Shaping an antibody Fv against Arabidopsis PAP11

An arginine sits in a short loop, with an aspartate on the strand at either side, in probable plastid-lipid-associated protein 11 (PAP11) of Arabidopsis thaliana chloroplasts. This protein is the target, and the surface around that arginine mixes charged and aromatic side chains. Every structure and binding outcome here is computed, and none comes from an experiment.

The target sequence: CSIFANPAQRAKRKLLELISEEDRGLRTQKDPKKRDEIVNAIESMTVIGRSSITTDDSLSATWRLLWTTEKEQLFIIEKAGLFGTTAGDVLQVIDVNKRILNNVITFPPDGVFFVRSDIDIASPQRVNFRFNSAVLRGKNWELPLPPFGKGWFENVYMDGEIRVAKDIRGDYLIVDRAPYNWTESFV

The starting Fv: VH: QVQLQESGPGLVKPSQTLSLTCTVSGYTFTSYYIHWVRQAPGQGLEWMGWINPSGGSTSYNQKFKDRLTISKDTSKNQVVLTMTNMDPVDTATYYCARDSGYDLFYYGMDVWGHGTLVTVSS VL: DIVMTQTPLSLPVTPGEPASISCRASQSVSSYLAWYQQKPGQAPRLLIYDASNRATGIPPRFSGSGYGTDFTLTINNIESEDAAYYFCQQYDNWPYTFGEGTKVEIK

Structure prediction before any mutation:
Amino acid sequence: CSIFANPAQRAKRKLLELISEEDRGLRTQKDPKKRDEIVNAIESMTVIGRSSITTDDSLSATWRLLWTTEKEQLFIIEKAGLFGTTAGDVLQVIDVNKRILNNVITFPPDGVFFVRSDIDIASPQRVNFRFNSAVLRGKNWELPLPPFGKGWFENVYMDGEIRVAKDIRGDYLIVDRAPYNWTESFV
Amino acid sequence: QVQLQESGPGLVKPSQTLSLTCTVSGYTFTSYYIHWVRQAPGQGLEWMGWINPSGGSTSYNQKFKDRLTISKDTSKNQVVLTMTNMDPVDTATYYCARDSGYDLFYYGMDVWGHGTLVTVSS
Amino acid sequence: DIVMTQTPLSLPVTPGEPASISCRASQSVSSYLAWYQQKPGQAPRLLIYDASNRATGIPPRFSGSGYGTDFTLTINNIESEDAAYYFCQQYDNWPYTFGEGTKVEIK
Repeated sequence: CSIFANPAQRAKRKLLELISEEDRGLRTQKDPKKRDEIVNAIESMTVIGRSSITTDDSLSATWRLLWTTEKEQLFIIEKAGLFGTTAGDVLQVIDVNKRILNNVITFPPDGVFFVRSDIDIASPQRVNFRFNSAVLRGKNWELPLPPFGKGWFENVYMDGEIRVAKDIRGDYLIVDRAPYNWTESFV
Repeated sequence: QVQLQESGPGLVKPSQTLSLTCTVSGYTFTSYYIHWVRQAPGQGLEWMGWINPSGGSTSYNQKFKDRLTISKDTSKNQVVLTMTNMDPVDTATYYCARDSGYDLFYYGMDVWGHGTLVTVSS
Repeated sequence: DIVMTQTPLSLPVTPGEPASISCRASQSVSSYLAWYQQKPGQAPRLLIYDASNRATGIPPRFSGSGYGTDFTLTINNIESEDAAYYFCQQYDNWPYTFGEGTKVEIK
């Protein structure tokens, strides 16, 4: 929009720089000072995003993990190597009109851990979710897993590129819009 | 055999800093959030905040925002509450409590410490 | 903050009879509600979470119900050891907040 980066763009750029070398959060788990620096940058984004509606149709997307504090996701990403694989893209696939959210951890070439959830819009920035099912899938096999959890998250900032959220447990999530669509093909 | 035990001073003078320690045993320290809750004499319960010991993230009741810090020492299985600028209205029994939640799901505070009375007076 | 209002504040009961305590939230908390019991000189004890699920080791005479803004703790077949304060607690949003408590006493 302008020749100069506006304050919102500067805050966004700072946040993205701070998280860029943190291995989606694995490095930050062991560095409280860096975590605090990132959380402070998230608070700047929260101020910028205050009063915006972050739960409209533009929330429907395939979102790709850039950074999180959520320990269960980070554990799965970290421990993939113990099973002879690495975690690929970590995704949230949201369709507001169908009221679904799918959490996906990919394990290339053929593996996926897939959690299906129902969602409902609780406020202009808050989404309630309830976990329905989980599946661990490989090339020629599939294992259903027991469901685990419900809660809410608030999208404190969202634009055409990124979304910044916090959840009921006080964890943070930063995601970007993936350049592809992921769909549930065989479930 | 899950146990939480609060320790710290029973008497603090106004304007001084309170430091309370919650020592846990009988479970994996980093697996569960720890909450601090206080109860003024003859009064109800007031949630102060929690810490996730796995990564050290915290959330605080806004009422205490500028005075309260919750921290951890994983090597000692301890959570520490620090509250500055104590006032007589802060006189209360302070509890630490284990959050029994799994993942994002909160199942209440299932294990509580004994509580420690902190009196703030001259 | 979400205000939790309990009624009654004092509840005299007769052993063997049922008792009910009401908890009302100032805004919807969905099912994110817990109930605690506190006897004099003791820490609170978790009874119910998620509005209706009994915590481990809690006798079946305790039950919870409700959704949204109105919740009820029911104690069937009151026993003398049930004399205590009872608190509801919402955990839908920060800060977590508690009701003022209901004193249940044997008459």

Binder residues are marked HC for the heavy chain or LC for the light chain, and unmarked residues belong to the target. Numbering runs sequentially along each chain. Each variant is built from, and compared with, the best design so far, called the working design.

The starting design has no reliable pose, so its contacts are unknown. Take W to S at HC position 50 and S to D at HC position 54, both in CDR-H2, with D to G at HC position 103 in CDR-H3. What is the predicted effect on binding? None. Less bulk and a relocated negative charge leave the pose just as uncertain, and the starting design stays.

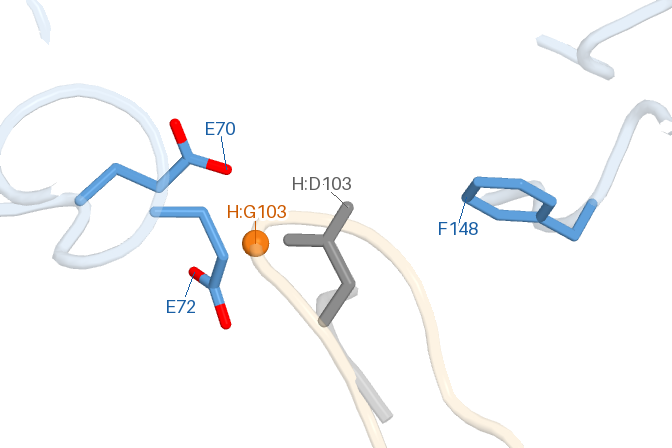
D to G at HC position 103 near E70, E72 and F148, with the old side chain gray, the new one orange and target residues blue. Each close-up shows one of several predicted models, with close polar atoms joined by dashes; the text goes by what most predictions agree on, which may be fewer bonds.

Now pair W to S at HC position 50 with Y to W at HC position 107, enlarging a CDR-H3 ring. Is this likely to strengthen binding? No, it is predicted to be neutral. No dependable pose emerges, and neither change is kept.

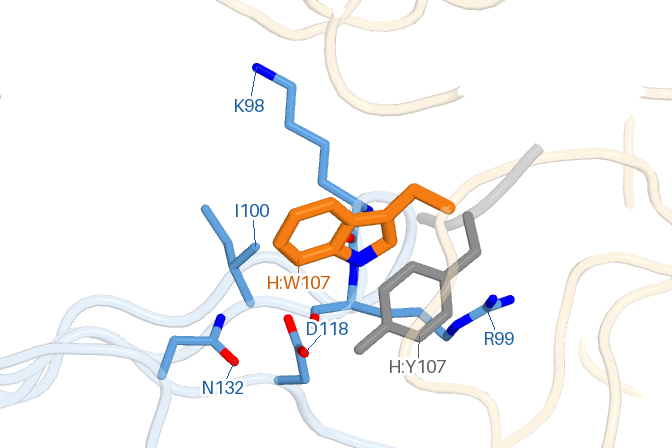
Y to W at HC position 107 near K98, R99 and I100, with the old binder laid onto the new pose.

Suppose W to S at HC position 50 comes with D to K at HC position 103, a charge reversal. Does this strengthen, weaken or preserve binding? By this estimate it leaves binding as poor as before. The placement remains unresolved, and the variant is dropped.

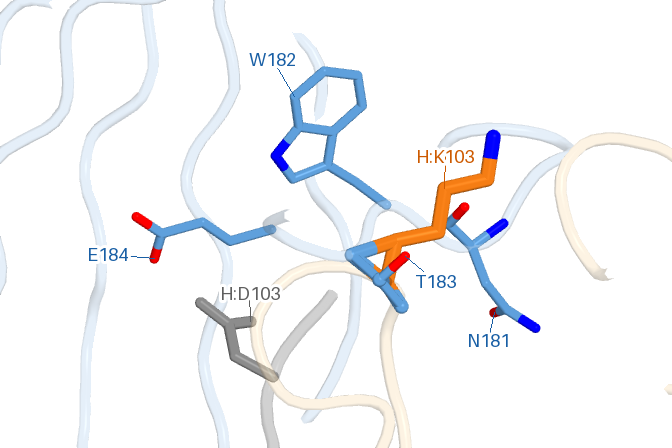
D to K at HC position 103 near W182, T183 and E184, with the old binder overlaid on the new pose.

Does W to S at HC position 50 improve binding when joined by S to D at HC position 57, also in CDR-H2? No, the prediction is equally poor. The added acid brings no trustworthy contacts, so the starting design remains.

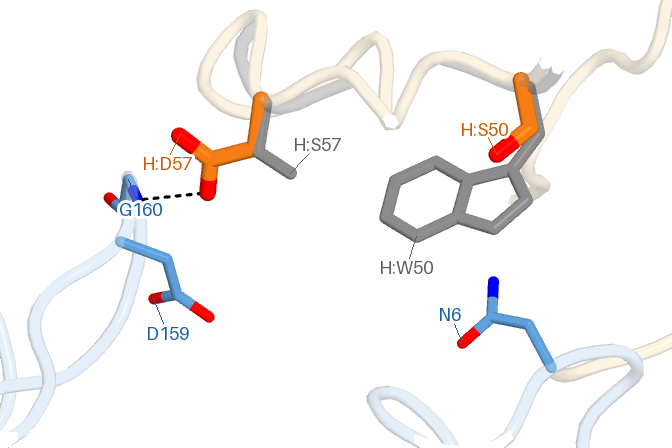
S to D at HC position 57 and W to S at HC position 50 near N6, D159 and G160, with the old binder laid onto the new pose.

Combine W to S at HC position 50 with S to D at LC positions 30 and 31, making CDR-L1 acidic. Which word describes the predicted consequence? Improvement. All three changes enter the working design, although the pose is still uncertain. Since HC S50 has not helped in other combinations, the aspartates are plausible contributors, perhaps by complementing positive charge on the target.

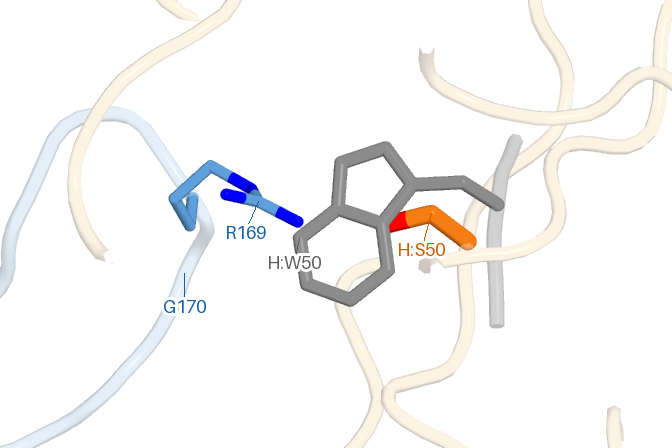
W to S at HC position 50 near R169 and G170.

With contacts still undefined, take Y to W at HC position 102 in CDR-H3, plus D to S at LC positions 30 and 31. Is stronger binding likely? No, the prediction is weaker, and the working design stands. Without a settled pose or a single-change comparison, the larger ring and the lost charges cannot be separated.

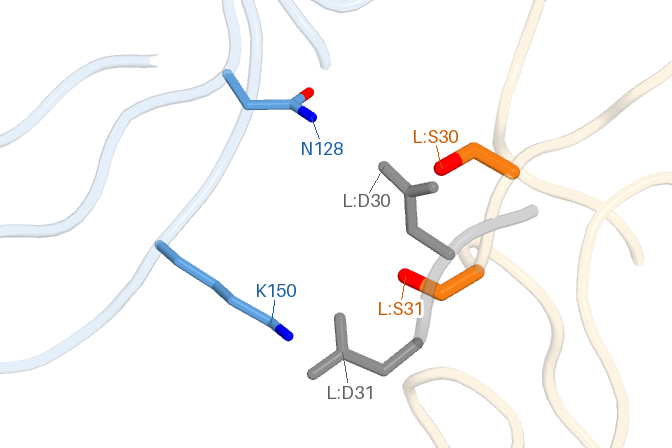
D to S at LC positions 30 and 31 near N128 and K150.

Another variant joins L to W at HC position 104 with D to S at LC positions 30 and 31. Is binding expected to strengthen, weaken or hold? It weakens, by this estimate, and the variant is set aside. No reliable pose shows what the bulkier CDR-H3 side chain does.

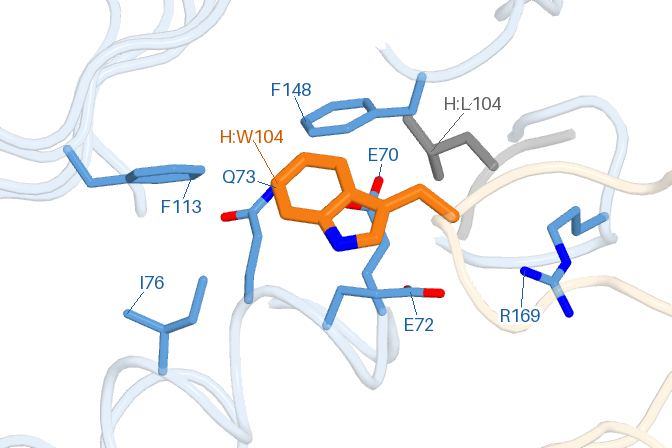
L to W at HC position 104 near E70, E72, I76 and F113.

Does D to W at HC position 103, together with D to S at LC positions 30 and 31, improve binding? No, it makes predicted binding worse and is not kept. Three acids disappear at once, and the pose is too doubtful to say which matters.

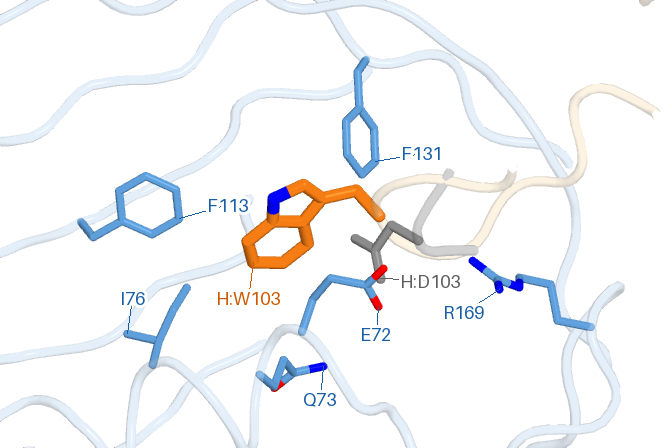
D to W at HC position 103 near E72, I76, F113 and F131.

Consider F to W at HC position 105, also with D to S at LC positions 30 and 31. What happens to predicted binding? Decline. The pose stays unresolved and the working design is retained. These tryptophan variants all lack the CDR-L1 aspartates, which suggests that the acidic pair is useful, though none isolates it.

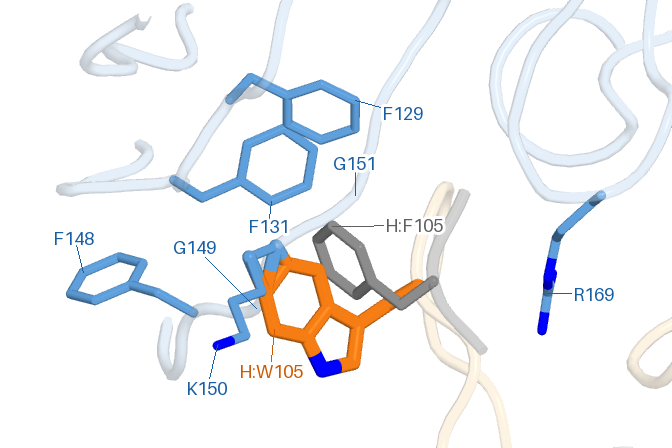
F to W at HC position 105 near F129, F131, F148 and K150.

Now take S to I at HC position 50, S to Y at HC position 57, D to Y at HC position 103 and Y to S at HC position 107, all sites without established contacts. Is this likely to strengthen binding? Yes, the predicted gain is large, and this becomes the working design.

A defined interface appears. HC I50 rests against R169, and HC Y57 lies against R35, V39, W67 and T69. HC Y103 meets E72, F131 and F148 and makes a backbone hydrogen bond to E72, while HC S107 has no lasting contact. The tyrosines probably cover nonpolar surface that serine and aspartate cannot, but the credit belongs to the whole set.

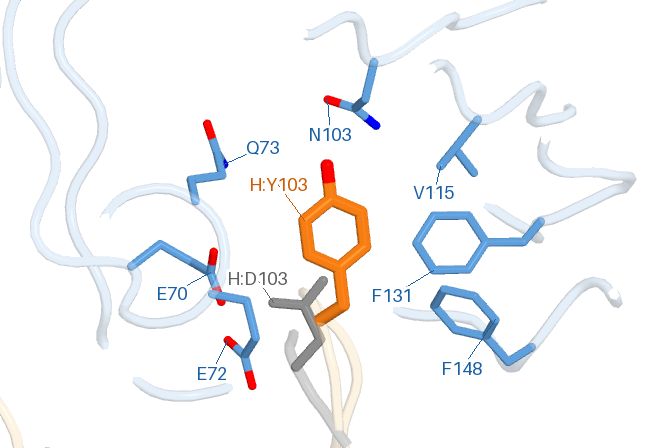
D to Y at HC position 103 near E72, F131 and F148.

HC Y33, in CDR-H1, lies against K71, R169 and D171 and hydrogen bonds to D171. Would Y to E at HC position 33 strengthen, weaken or preserve binding? It weakens it greatly, by this estimate, so tyrosine stays. The defined pose is lost. Glutamate might seem suited to the nearby lysine and arginine, but it probably fails because it removes both the ring and the hydrogen bond donor while bringing negative charge toward D171.

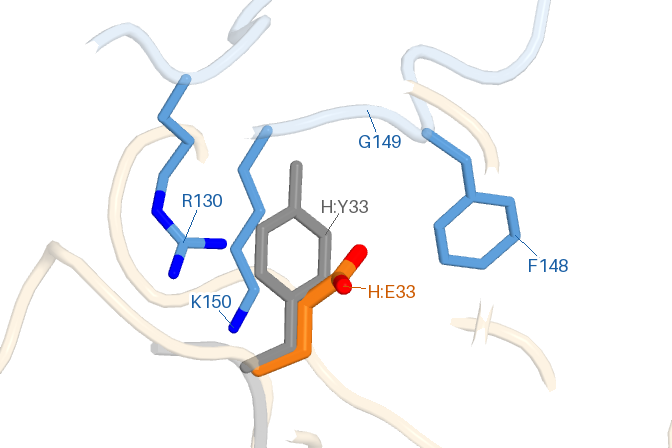
Y to E at HC position 33 near R130, F148 and K150, with the old binder overlaid on the new pose.

In the same loop, HC S31 hydrogen bonds to K71 through its backbone. Does S to W at HC position 31 improve binding? No, predicted binding is far worse, and serine is kept. The variant has no convincing pose. A backbone bond does not require serine, so the likely trouble is that the large indole cannot fit where the loop approaches the target.

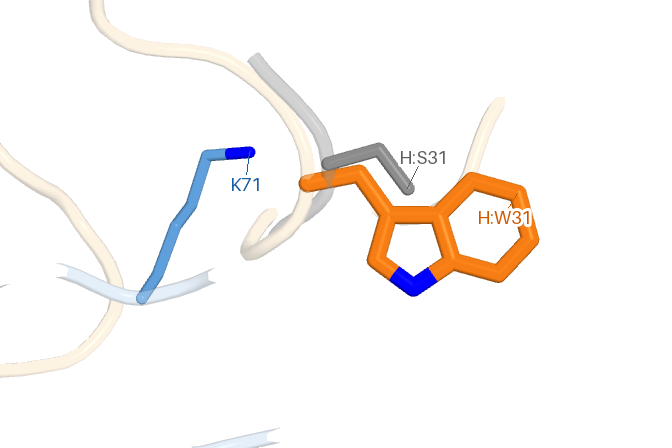
S to W at HC position 31 near K71.

HC I50 rests against R169. What verdict gives the predicted consequence of I to S at HC position 50? Improvement. Serine is carried forward, although it makes no persistent target contact. HC F105 loses its contact with F148, LC Y91 loses a backbone hydrogen bond to W152, and LC D30 is no longer close to the like-charged D120. Relief of that repulsion may help, but the contacts do not clearly explain the gain.

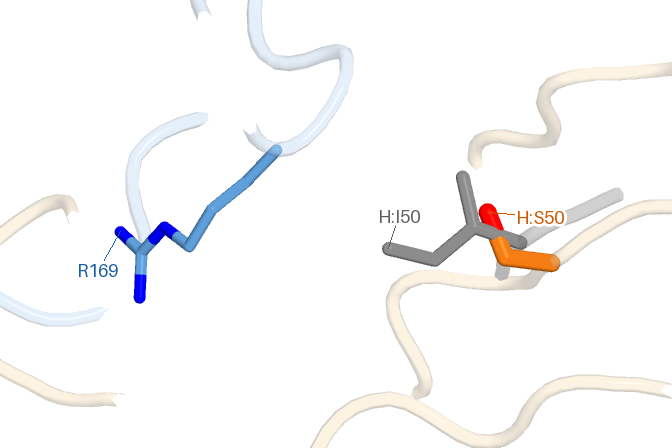
I to S at HC position 50 near R169.

At this stage HC Y102 only grazes E72, F148 and R169, HC Y103 leans on F148, and HC S107 has no stable partner. LC D92, in CDR-L3, forms a salt bridge and a backbone hydrogen bond with R126. Take Y to D at HC position 102, Y to W at HC position 103, S to Y at HC position 107 and D to N at LC position 92. Is stronger binding likely? Yes, though the predicted gain is slight. All four are kept.

HC W103 contacts E72, I76 and F148, with a backbone hydrogen bond to E72. HC D102 and HC Y107 touch little or nothing. LC N92 keeps the backbone bond to R126 and replaces the salt bridge with a hydrogen bond. Elsewhere HC S54 gains a backbone bond to Q29, and LC Y32 loses a bond to N128. The indole's reach toward I76 may contribute, but it is not tested alone.

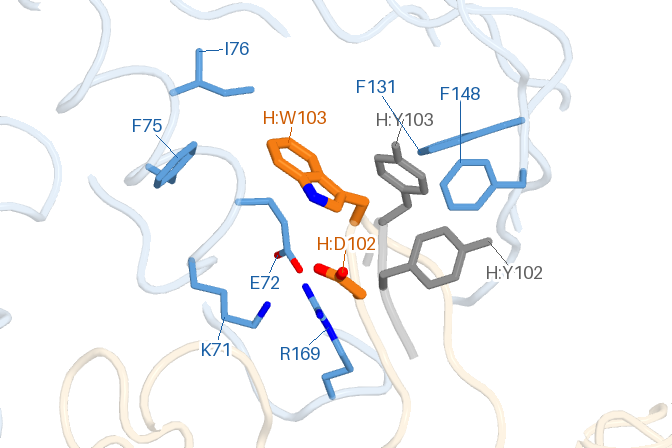
Y to W at HC position 103 and Y to D at HC position 102 near E72, I76, F148 and R169.

HC S31 holds its backbone bond to K71, and HC D102 brushes E72 and R169. Do S to D at HC position 31 and D to S at HC position 102 strengthen, weaken or preserve binding? They preserve it, by this estimate, and the working design is unchanged. Both positions keep those contacts, so a small acid appears to fit at HC position 31. HC W103 gains a backbone bond to R169 but leaves F148, while HC F105 reaches F129 and HC Y107 bonds to the F148 backbone, with no evident net benefit.

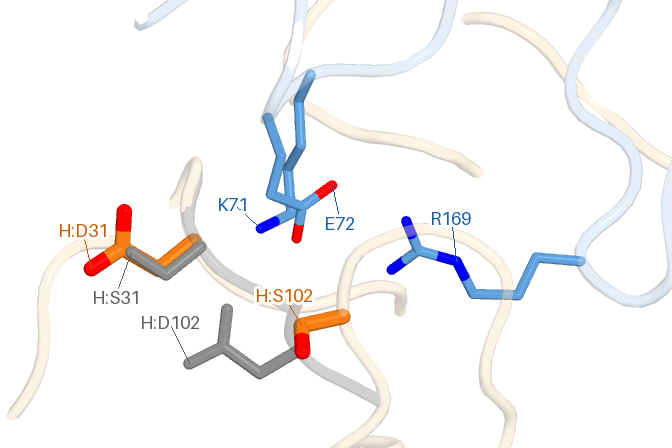
D to S at HC position 102 and S to D at HC position 31 near K71, E72 and R169.

HC S59, in CDR-H2, scarcely reaches K166 and G170, while HC W103 sits against E72, I76 and F148. Do S to N at HC position 59 and W to Y at HC position 103 improve binding? No, the prediction is roughly neutral, and neither is adopted. HC N59 hydrogen bonds to K166, but HC Y103 only skims E72, F131 and R169. HC K65 gains a salt bridge to E43, and hydrogen bonds link HC Y107 to the F148 backbone and LC Y32 to N128. Polar gains may offset lost packing.

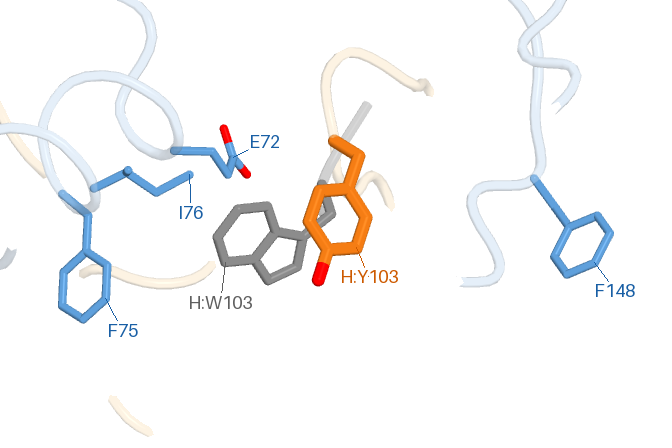
W to Y at HC position 103 near E72, F75, I76 and F148.

HC Y33 engages K71, R169 and D171, the backbone of HC G55 bonds to R35, and HC L104 touches F131. Take Y to N at HC position 33, G to H at HC position 55 and L to Y at HC position 104. Which word sums up the predicted effect? Decline, and a large one. The pose becomes unreliable and the variant is discarded. Losing the HC Y33 ring is a likely cause, given the glutamate result, though crowding at either other position could contribute.

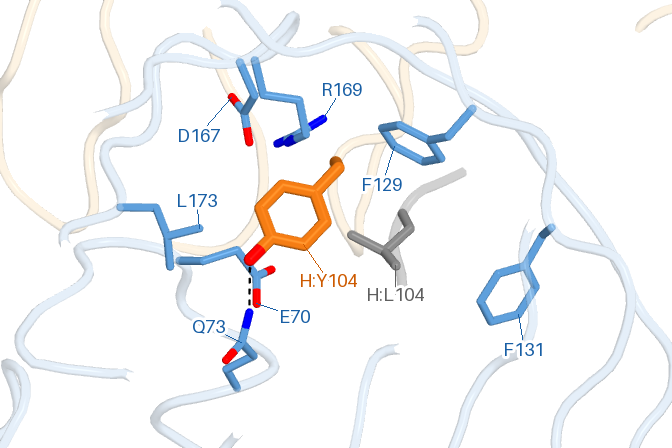
L to Y at HC position 104 near E70, F129, F131 and R169.

LC Y32, in CDR-L1, lies against G151, W152 and I168 and hydrogen bonds to the G151 backbone. Is Y to W at LC position 32 likely to strengthen binding? Yes, the prediction improves, and tryptophan joins the working design. LC W32 keeps that packing and extends it to K150, although the hydrogen bond goes and HC W103 loses contact with F148. A broader ring over this strand is probably worth more than the hydroxyl.

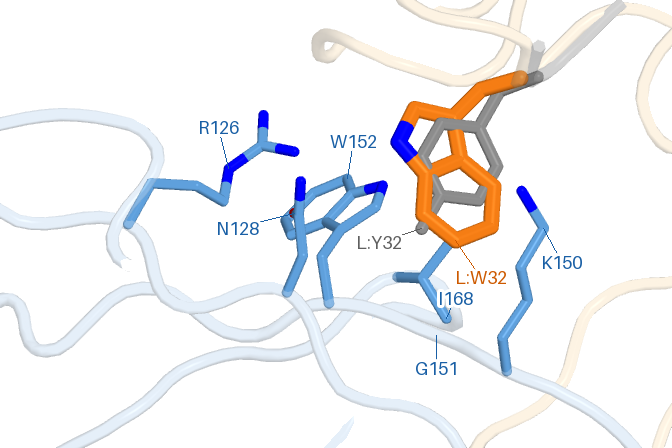
Y to W at LC position 32 near K150, G151, W152 and I168.

HC F105 nestles among F129, F131, F148, G149 and K150, and LC W94 in CDR-L3 covers R169 and G170. Would F to Q at HC position 105 and W to L at LC position 94 strengthen, weaken or preserve binding? They preserve it, by this estimate, and are not carried forward. HC Q105 touches F131 and G149 and hydrogen bonds to the backbones of G149 and K150, while LC L94 merely grazes K166. HC W103 shifts from I76 and F113 to pack against and bond with E70, which HC L104 leaves, and HC D102 gains a backbone bond to R169. New hydrogen bonds seem to compensate for lost aromatic contact.

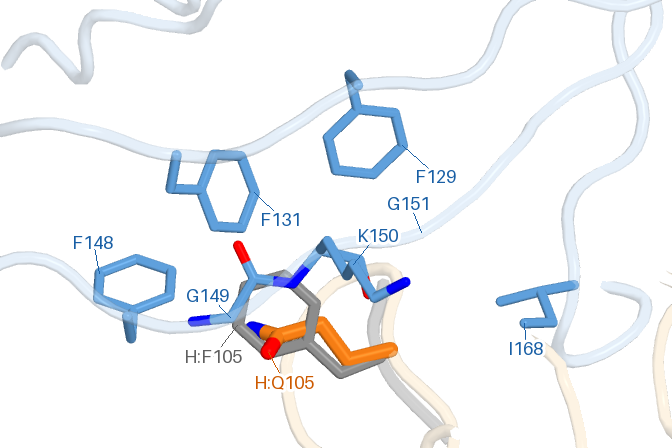
F to Q at HC position 105 near F131, G149 and K150.

The best design overall is the one that introduces LC W32. It also differs from the start by HC S50, HC Y57, HC D102, HC W103, LC D30, LC D31 and LC N92. Its predicted binding is far better than that of the starting Fv, and its interface is confidently modelled.

Its sequence: VH: QVQLQESGPGLVKPSQTLSLTCTVSGYTFTSYYIHWVRQAPGQGLEWMGSINPSGGYTSYNQKFKDRLTISKDTSKNQVVLTMTNMDPVDTATYYCARDSGDWLFYYGMDVWGHGTLVTVSS VL: DIVMTQTPLSLPVTPGEPASISCRASQSVDDWLAWYQQKPGQAPRLLIYDASNRATGIPPRFSGSGYGTDFTLTINNIESEDAAYYFCQQYNNWPYTFGEGTKVEIK

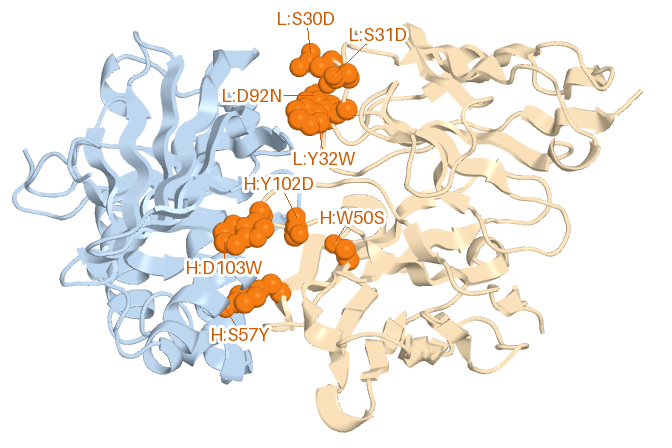
The whole final complex, with the target pale blue, the binder pale orange and side chains that differ from the start as orange spheres.

The predictions favor aromatic side chains spread across this site. Single changes support tyrosine at HC position 33, against K71, R169 and D171, and tryptophan at LC position 32, across K150 to W152 and I168. Grouped changes point to tyrosine at HC position 57, beside V39 and W67, and tryptophan or tyrosine at HC position 103, beside E72. HC F105 fits the phenylalanine cluster of F129, F131 and F148, although glutamine is tolerated there in combination.

Around these rings, the predictions favor polar partners. In the final model LC D30 hydrogen bonds to N128, LC D31 forms a salt bridge with K150, LC N92 bonds to R126, and the CDR-H2 backbone meets Q29 and R35. They also favor a small residue at HC position 31 and serine over isoleucine at HC position 50. They argue against a bulky ring at HC position 31, trading the CDR-L1 acids for a CDR-H3 tryptophan, and replacing HC Y33 with a smaller polar or acidic side chain.